# Side-chain substitutions in a minibinder for HypA

The target was the hydrogenase maturation factor HypA, from the Terrabacteria group.

Target sequence: MHEMALVRSIMEVVIEEAEAAGAAEVTAVHLEVGEGRDIVIDLFESLFQFLARGSVAENARVVISAVPYRVRCNRCGEEFHLDFKDRLSQTCLGCGADRDYTLISGNELCINKIEAIPRTW

Starting binder sequence: SVFTQEAAAWSKIAKKLVPIVKAKKAALEAEIGKEEVRKKVISATLTRDVNVVDDNGNVRRVHLVAKRELDGDNLILSRNTPV

Predicted starting complex, target first:
């Protein structure tokens, strides 16, 4: 499953960074996930916790911020939000060009913040 | 991939930030005592410019900002957000 591989990659980075920082437990992971990834956000936390069993991140909450799918029209330069689930909204708001745009945002898969409890400092 | 290359760079930054935060905490504890330090947020920030190779083989320069904060018993590891 494609989503499983992405969640595993994120989990491995979180665990590595938390252990390098001397964390005893990861309590939260904050992600930015672009709308263009078309990922079921509700499943992310369950998959993360399943993969993280036995690690410092086993009980971590996963907080996801969606990044809007925004484009720039290649014809006129107008920047706008696309609702990629609405086929009628894929026309340039400024000039009417159909699906002739460059992506500004919406494909992000980023770890913004990890909250943890340190072991002993 | 770009994600994997960025993750490797973040790991190196994380290793350098821990001793910096620990040193700041210890120095402040010596100055004002452990009770007062617990009330403060102790932080360190480190930046790196790294080169990554995109899917087309082009080298892109990425500016990474990493921050570590200790707020009482809570350790916060922050990264810059994508633009």
């Amino acid at each position: 499953m494609h989503e499983m591989a992405l969640v595993r990659s994120i989990m491995e980075v979180v665990i590595e960074e938390a252990e390098a920082a001397g964390a005893a437990e990861v309590t939260a992971v904050h992600l930015e996930v672009g709308e263009g990834r078309d990922i079921v956000i509700d499943l992310f936390e369950s998959l993360f916790q399943f993969l993280a069993r036995g690690s410092v991140a086993e009980n971590a909450r996963v907080v996801i911020s969606a990044v809007p799918y925004r484009v720039r029209c290649n014809r006129c330069g107008e920047e706008f939000h696309l609702d990629f689930k609405d086929r009628l909204s894929q026309t340039c708001l400024g000039c009417g060009a159909d699906r002739d745009y460059t992506l500004i945002s919406g494909n992000e898969l980023c770890i913004n913040k990890i909250e943890a409890i340190p072991r002993t400092w | 991939s770009v994600f994997t290359q960025e993750a490797a760079a973040w790991s190196k930054i994380a290793k350098k930030l821990v001793p910096i935060v620990k040193a700041k905490k210890a120095a402040l504890e010596a100055e004002i005592g452990k009770e007062e330090v617990r009330k403060k947020v102790i932080s360190a920030t480190l930046t790196r410019d790294v080169n990554v190779v995109d899917d087309n083989g082009n080298v892109r320069r990425v500016h990474l900002v990493a921050k570590r904060e200790l707020d009482g018993d809570n350790l916060i590891l922050s990264r810059n957000t994508p633009v």

Every structure here was computed rather than measured, and every verdict on binding is a prediction drawn from a modeled interface.

## Tyrosine in place of Trp10

The first design put tyrosine in place of Trp10 in the binder's first helix, and was predicted to destabilize the complex greatly relative to the start. Trp10 had made no consistent contact with the target, yet the variant could not be placed reliably against HypA. The contacts did not explain this result.

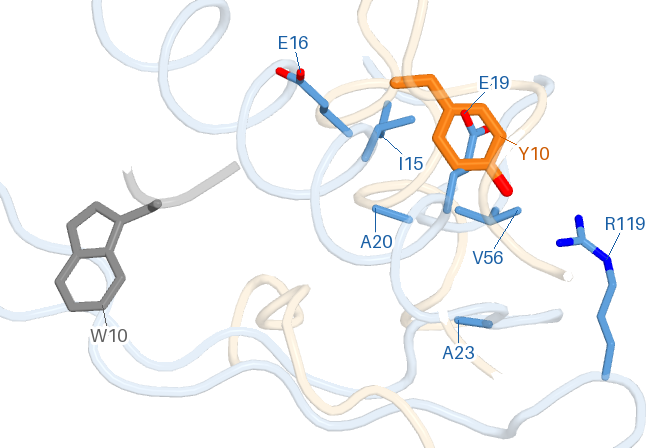
Tyrosine (orange) in place of binder Trp10 (gray), overlaid on the earlier pose, with target residues including Glu16, Glu19 and Ala20 in blue. The close-ups each come from a single predicted structure, whose polar contacts are dashed; the text goes by what most predictions agree on, which may be fewer bonds.

## Serine in place of Leu75

Serine in place of Leu75, in the binder's third strand, was computed to be highly unfavorable. The leucine had rested against target Ala116 and Trp121 while its backbone hydrogen-bonded to that of Ala116. With serine, no dependable binding arrangement emerged. A small polar side chain probably could not cover this nonpolar patch.

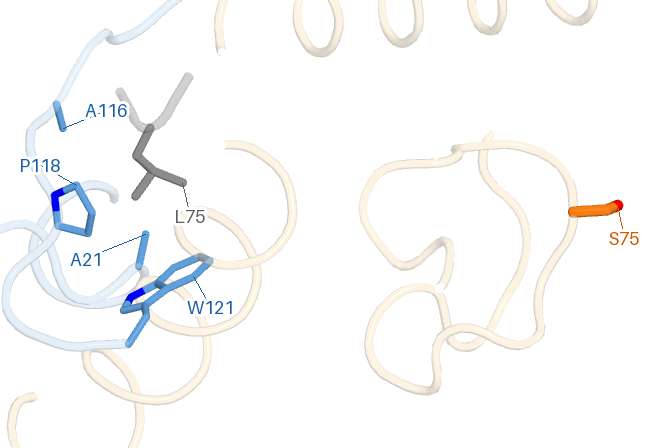
Serine in place of binder Leu75, overlaid on the earlier pose beside target Ala21, Ala116, Pro118 and Trp121.

## Lysine in place of Val18, glutamate in place of Leu75

Lysine in place of Val18 and glutamate in place of Leu75 were together predicted to destabilize the complex severely. Binder Val18, in the first helix, had only grazed target Ala20, Ala21 and Trp121, and Leu75 had also met Trp121. The variant's position was uncertain. Burying charge among these nonpolar groups was plausibly costly, though neither substitution was tested alone.

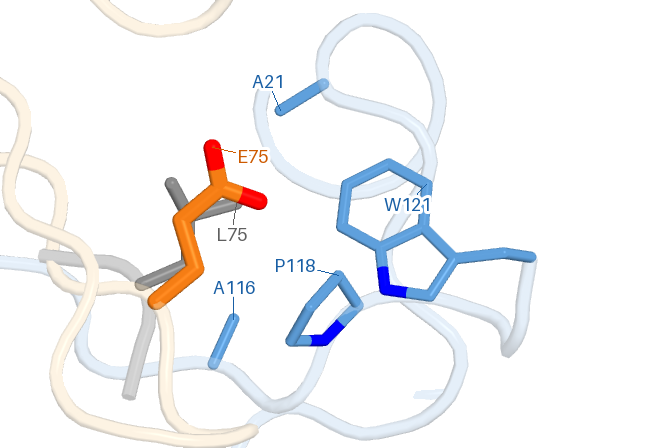
Glutamate in place of binder Leu75, with target Ala21, Ala116, Pro118 and Trp121.

## Tryptophan in place of Ala7, histidine in place of Leu77

A design with tryptophan in place of Ala7 and histidine in place of Leu77 was computed to be strongly unfavorable. The binder's helical Ala7 had sat against target Val13. Leu77, in the third strand, had contacted target Ala21 and Ile114 and shared a backbone hydrogen bond with the latter. No convincing complex resulted, perhaps because tryptophan crowded the helix or histidine was too polar for its neighbors.

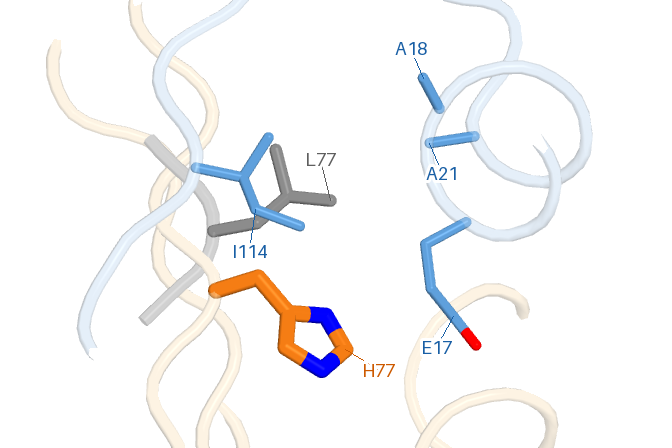
Histidine in place of binder Leu77, among target Glu17, Ala18, Ala21 and Ile114.

## Valine in place of Leu70

Valine in place of Leu70, in the binder's second strand, left predicted stability about the same. Leucine had brushed target Pro118 and Trp121, whereas valine made no lasting contact. Elsewhere, binder Arg79 settled against target Glu17, and binder Leu75 lost touch with Trp121. Position 70 seemed to tolerate a smaller nonpolar residue, but the start remained the best design so far.

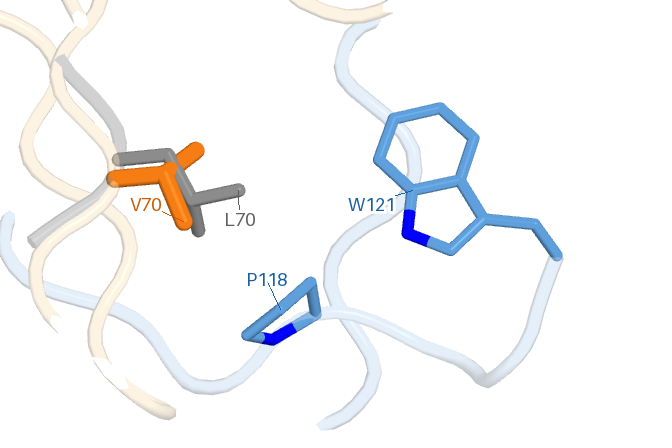
Valine in place of binder Leu70, near target Pro118 and Trp121.

## Alanine in place of Asp73, lysine in place of Leu75

Combining alanine in place of Asp73 with lysine in place of Leu75 was predicted to destabilize the complex sharply. Asp73, in a binder loop, had only skimmed target Ala116, Ile117 and Pro118. The variant had no trustworthy placement. A charge in Leu75's nonpolar surroundings was the likelier problem, although the loop substitution could have contributed.

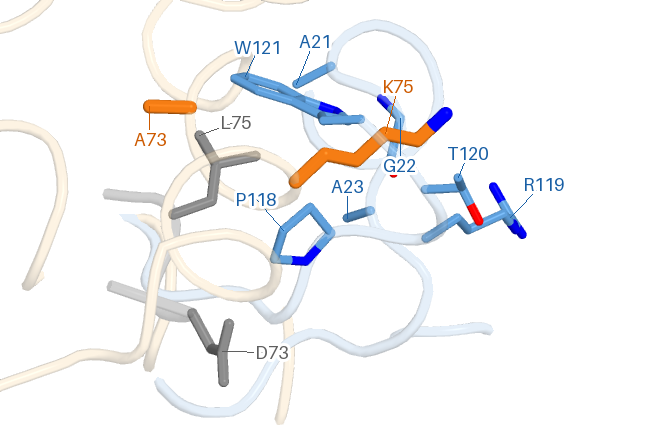
Alanine in place of binder Asp73 and lysine in place of Leu75, overlaid on the earlier pose near target Ala21, Pro118 and Trp121.

## Isoleucine in place of Leu75

Isoleucine in place of the binder's Leu75 was computed to be roughly neutral and was not kept. It preserved the backbone hydrogen bond and side-chain contact with target Ala116, while trading target Trp121 for Pro118. Binder Val21 and Lys22 also lost Trp121, and binder Phe3 lost target Val13. A hydrocarbon side chain of leucine's size apparently sufficed here.

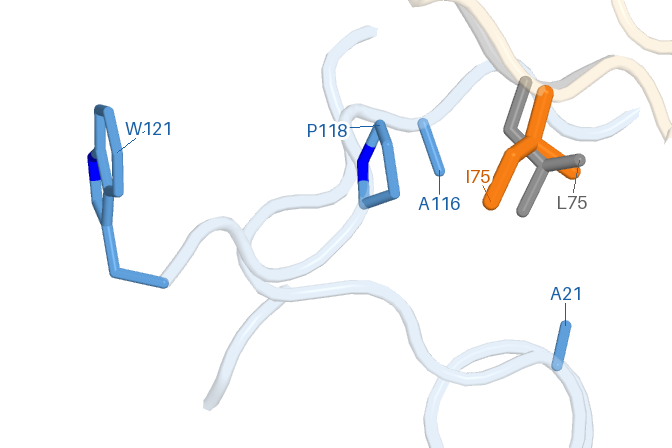
Isoleucine in place of binder Leu75, beside target Ala21, Ala116, Pro118 and Trp121.

## Tryptophan in place of Phe3, isoleucine in place of Leu77

Predicted stability hardly moved with tryptophan in place of Phe3 and isoleucine in place of Leu77, so neither was carried forward. In the binder's first helix, Phe3 had spanned target Ser9, Ile10 and Val13, of which tryptophan retained only Val13. Ile77 reproduced leucine's contacts with target Ala21 and Ile114, including the backbone bond. Both substitutions conserved the type of side chain, which may explain the tolerance.

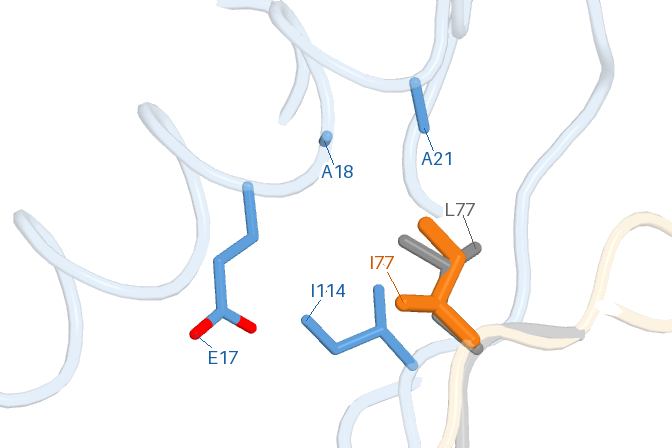
Isoleucine in place of binder Leu77, with target Glu17, Ala18, Ala21 and Ile114.

## Arginine in place of Leu70, isoleucine in place of Asn74

Arginine in place of Leu70, paired with isoleucine in place of Asn74, was computed to be very unfavorable. Both binder strand positions had been marginal, with Leu70 lightly meeting target Pro118 and Trp121, and Asn74 target Glu115 and Ala116. The variant found no well-defined binding mode, a result those faint contacts did little to explain.

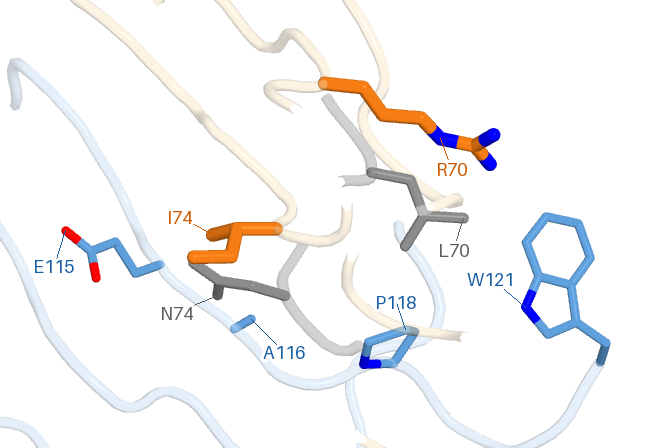
Arginine in place of binder Leu70 and isoleucine in place of Asn74, near target Glu115, Ala116, Pro118 and Trp121.

## Alanine in place of Ser78

Alanine in place of Ser78, in the binder's third strand, was predicted to stabilize the complex, making this the best design so far. Like serine, alanine made only glancing contact with target Asn112 and Lys113. Next door, binder Arg79 gained a hydrogen bond to the backbone of target Ile111, while binder Leu75 lost contact with target Trp121. The benefit may therefore have been indirect, through the seating of the strand. All later designs carried Ala78.

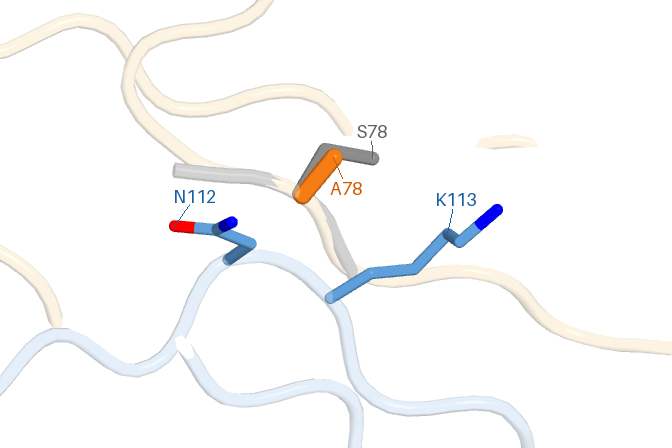
Alanine in place of binder Ser78, beside target Asn112 and Lys113.

## Valine in place of both Leu75 and Arg79

Valine in place of both Leu75 and Arg79 was computed to be highly unfavorable against the Ala78 design. There, binder Leu75 had contacted target Ala116 and Pro118. Arg79, in the loop after the third strand, had lain against target Ile111 and Asn112 and hydrogen-bonded to both backbones. The variant could not be positioned with confidence, and valine may have been too short at either site.

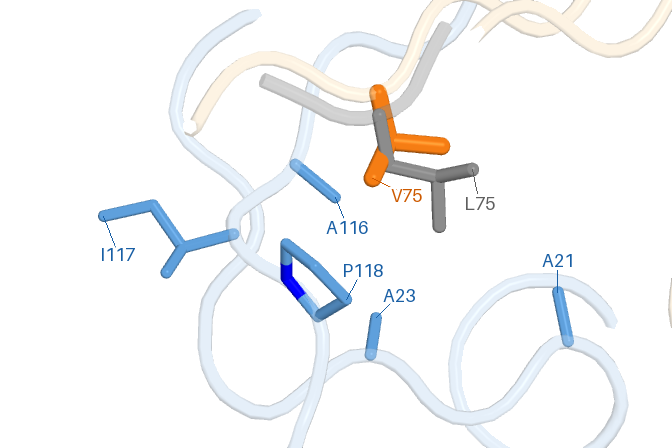
Valine in place of binder Leu75, overlaid on the earlier pose near target Ala21, Ala116 and Pro118.

## Tyrosine in place of both Ser11 and Arg79

Putting tyrosine in place of both Ser11 and Arg79 was predicted to destabilize the complex. On the binder helix, Ser11 had just reached target Glu17, whereas Tyr11 lay across Glu16, Glu17 and Ala20. Tyr79 still touched target Ile111 and kept the backbone bond with Asn112, but lost the hydrogen bond to Ile111 and the packing against Asn112. Binder Leu77 gained contact with Glu17, and binder Arg68 lost its hydrogen bond to the backbone of target Ala21. The added contacts apparently did not repay the losses.

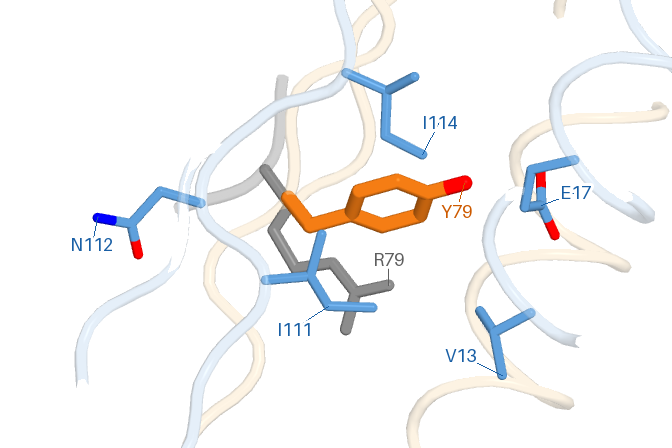
Tyrosine in place of binder Arg79, with target Val13, Glu17, Ile111, Asn112 and Ile114.

## Isoleucine in place of Leu77, lysine in place of Arg79

Isoleucine in place of Leu77 with lysine in place of Arg79 was computed to be strongly unfavorable. The original binder residues had engaged target Ala21, Ile111, Asn112 and Ile114, and their replacements gave no reliable complex. Because Ile77 had been tolerated in another design, suspicion fell on lysine, which keeps arginine's charge but lacks its broad hydrogen-bonding group. That substitution was not tested alone, however.

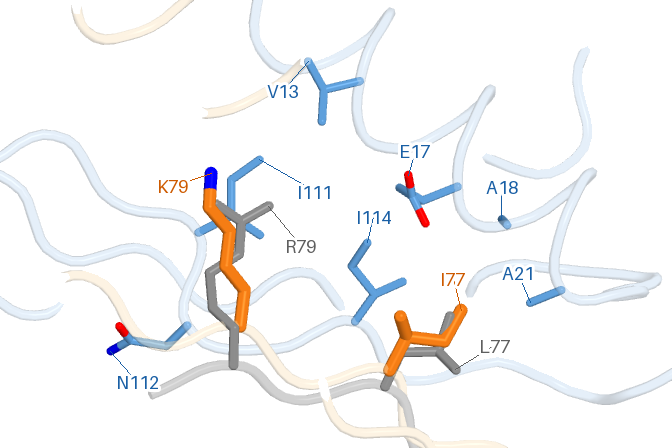
Isoleucine in place of binder Leu77 and lysine in place of Arg79, near target Glu17, Ala21, Ile111, Asn112 and Ile114.

## Leucine in place of Phe3

Leucine in place of the binder's Phe3 was predicted to destabilize the complex greatly. In the best design so far, the ring had bridged Ser9, Ile10 and Val13 on the target's helix and Leu109 and Ile111 on its strand. Leucine left the binding arrangement unresolved. Given the earlier tolerance of tryptophan, this patch seemed to need a large aromatic surface.

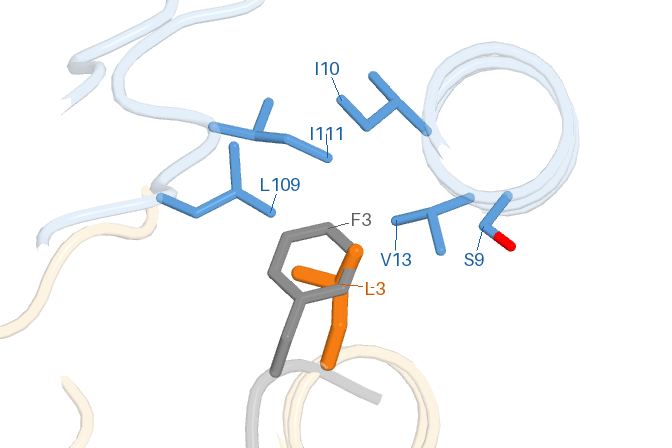
Leucine in place of binder Phe3, among target Ser9, Ile10, Val13, Leu109 and Ile111.

## Glycine in place of Phe3, tyrosine in place of Leu75

With glycine in place of Phe3 and tyrosine in place of Leu75, the computed effect was very unfavorable. The binder had no clear placement. Glycine removed the ring that had bridged the target's helix and strand, and it also tends to loosen helices. Tyrosine may additionally have been too bulky beside target Ala116 and Pro118, but the effects could not be separated.

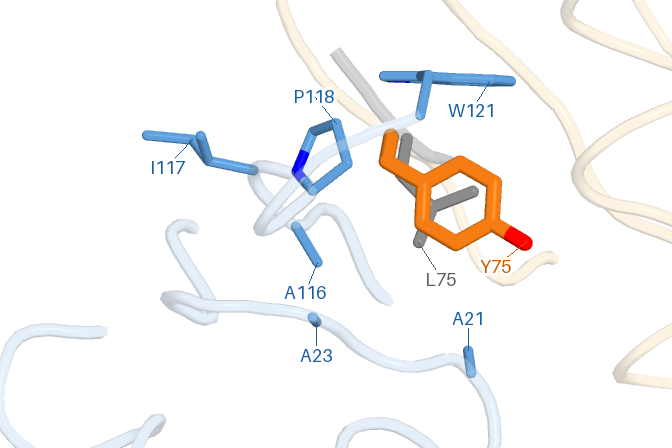
Tyrosine in place of binder Leu75, near target Ala21, Ala116, Pro118 and Trp121.

## Methionine in place of Arg79, leucine in place of Thr81

Methionine in place of Arg79 and leucine in place of Thr81 were predicted to stabilize the complex greatly, and both were carried forward in the new best design so far. Binder Met79 gave up arginine's hydrogen bond to target Ile111, but kept the contacts with Ile111 and Asn112 and the backbone bond to Asn112, and also reached Ile114. Binder Thr81 had lacked a regular partner, whereas Leu81 leaned on Ile111 and paired with its backbone.

The binder also shifted. Its Asp73, Leu75 and Val83 gained contacts with target Trp121, Ala21 and Ile10, respectively, while its Phe3 left target Leu109 and its Val18 left Ala21. Together, the substitutions probably let the binder's terminal loop extend the strand pairing and cover more nonpolar surface.

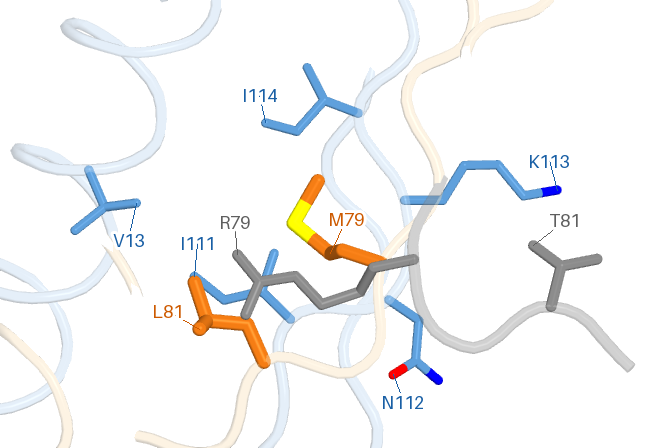
Methionine in place of binder Arg79 and leucine in place of Thr81, with target Val13, Ile111, Asn112, Lys113 and Ile114.

## Lysine in place of His63, phenylalanine in place of Met79

Lysine in place of His63 plus phenylalanine in place of Met79 was computed to be highly unfavorable. Position 63, in the binder's second strand, had no persistent target contact before or after. Phe79 touched only target Lys113, losing methionine's contacts and the backbone bond to Asn112. Binder Val21 and Lys22 gained target Trp121, and binder Arg68 swapped its bond to target Ala21 for a salt bridge with Glu17. Binder Phe3 and Ala7 lost target Ile111 and Val13, respectively. The rigid ring may have unsettled the whole interface.

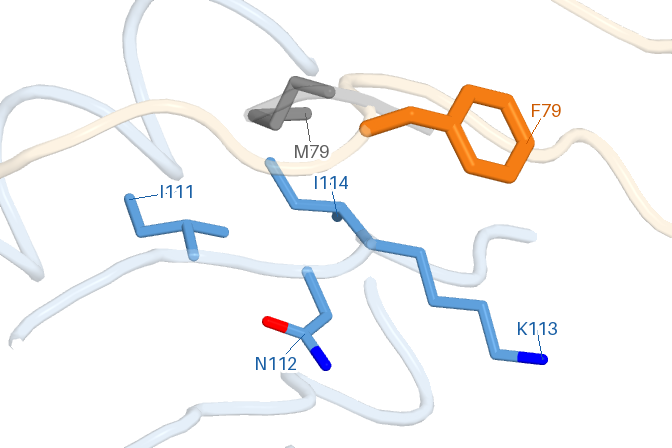
Phenylalanine in place of binder Met79, beside target Ile111, Asn112, Lys113 and Ile114.

## Arginine in place of Lys25, phenylalanine in place of Met79

Arginine in place of Lys25, again with phenylalanine in place of Met79, was predicted to destabilize the complex severely. On the binder helix, Arg25 met target Trp121 as lysine had. Phe79 kept target Ile111, Ile114 and the backbone bond to Asn112, but no longer nestled against Asn112. Binder Ala7 lost target Val13, and binder Asp73 lost Trp121. As the substitution shared with the previous design, Phe79 was the likely cause, though it was never tested alone.

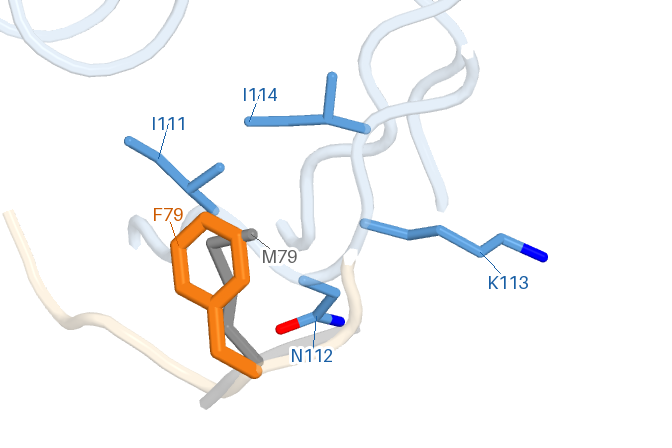
Phenylalanine in place of binder Met79, with target residues Ile111 through Ile114.

## The best design overall

The best design carried alanine in place of Ser78, methionine in place of Arg79 and leucine in place of Thr81. It was computed to be far more favorable than the start, and its interface was modeled with confidence.

Final binder sequence: SVFTQEAAAWSKIAKKLVPIVKAKKAALEAEIGKEEVRKKVISATLTRDVNVVDDNGNVRRVHLVAKRELDGDNLILAMNLPV

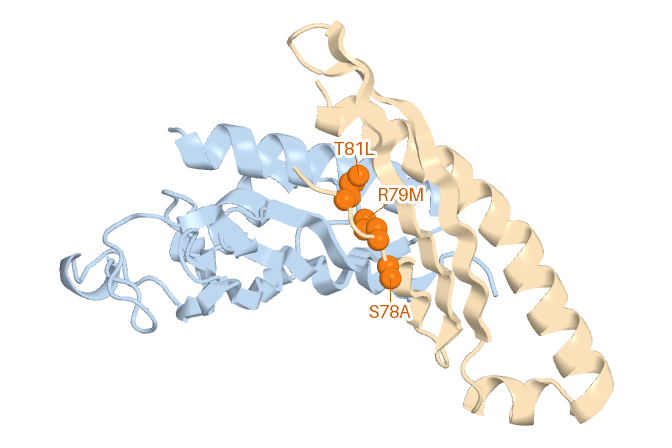
The whole final complex, with HypA in pale blue, the binder in pale orange and the side chains that differ from the start as orange spheres.

## What HypA wanted from a binder

The predictions favored backbone pairing along the target's strand, with binder positions 75, 77, 79, 81 and 83 hydrogen-bonded to target Ala116, Ile114, Asn112, Ile111 and Leu109, respectively. Nonpolar side chains suited this alternating row: leucine or isoleucine at 75 and probably 77, flexible methionine at 79 together with leucine at 81, and the unchanged valine at 83. Between them, alanine was preferred to serine at 78.

On the binder's helix, the predictions favored an aromatic residue at position 3 against target Val13, with small Ala7 alongside. They also favored keeping Trp10, which contacted target Glu17 in the final complex.

The clearest substitutions to avoid in the binder were serine at 75, leucine at 3 and tyrosine at 10, each computed to be strongly unfavorable alone. With less certainty, because they came in pairs, the predictions also argued against charged residues, valine or tyrosine at 75, and aromatic rings, valine or lysine at 79.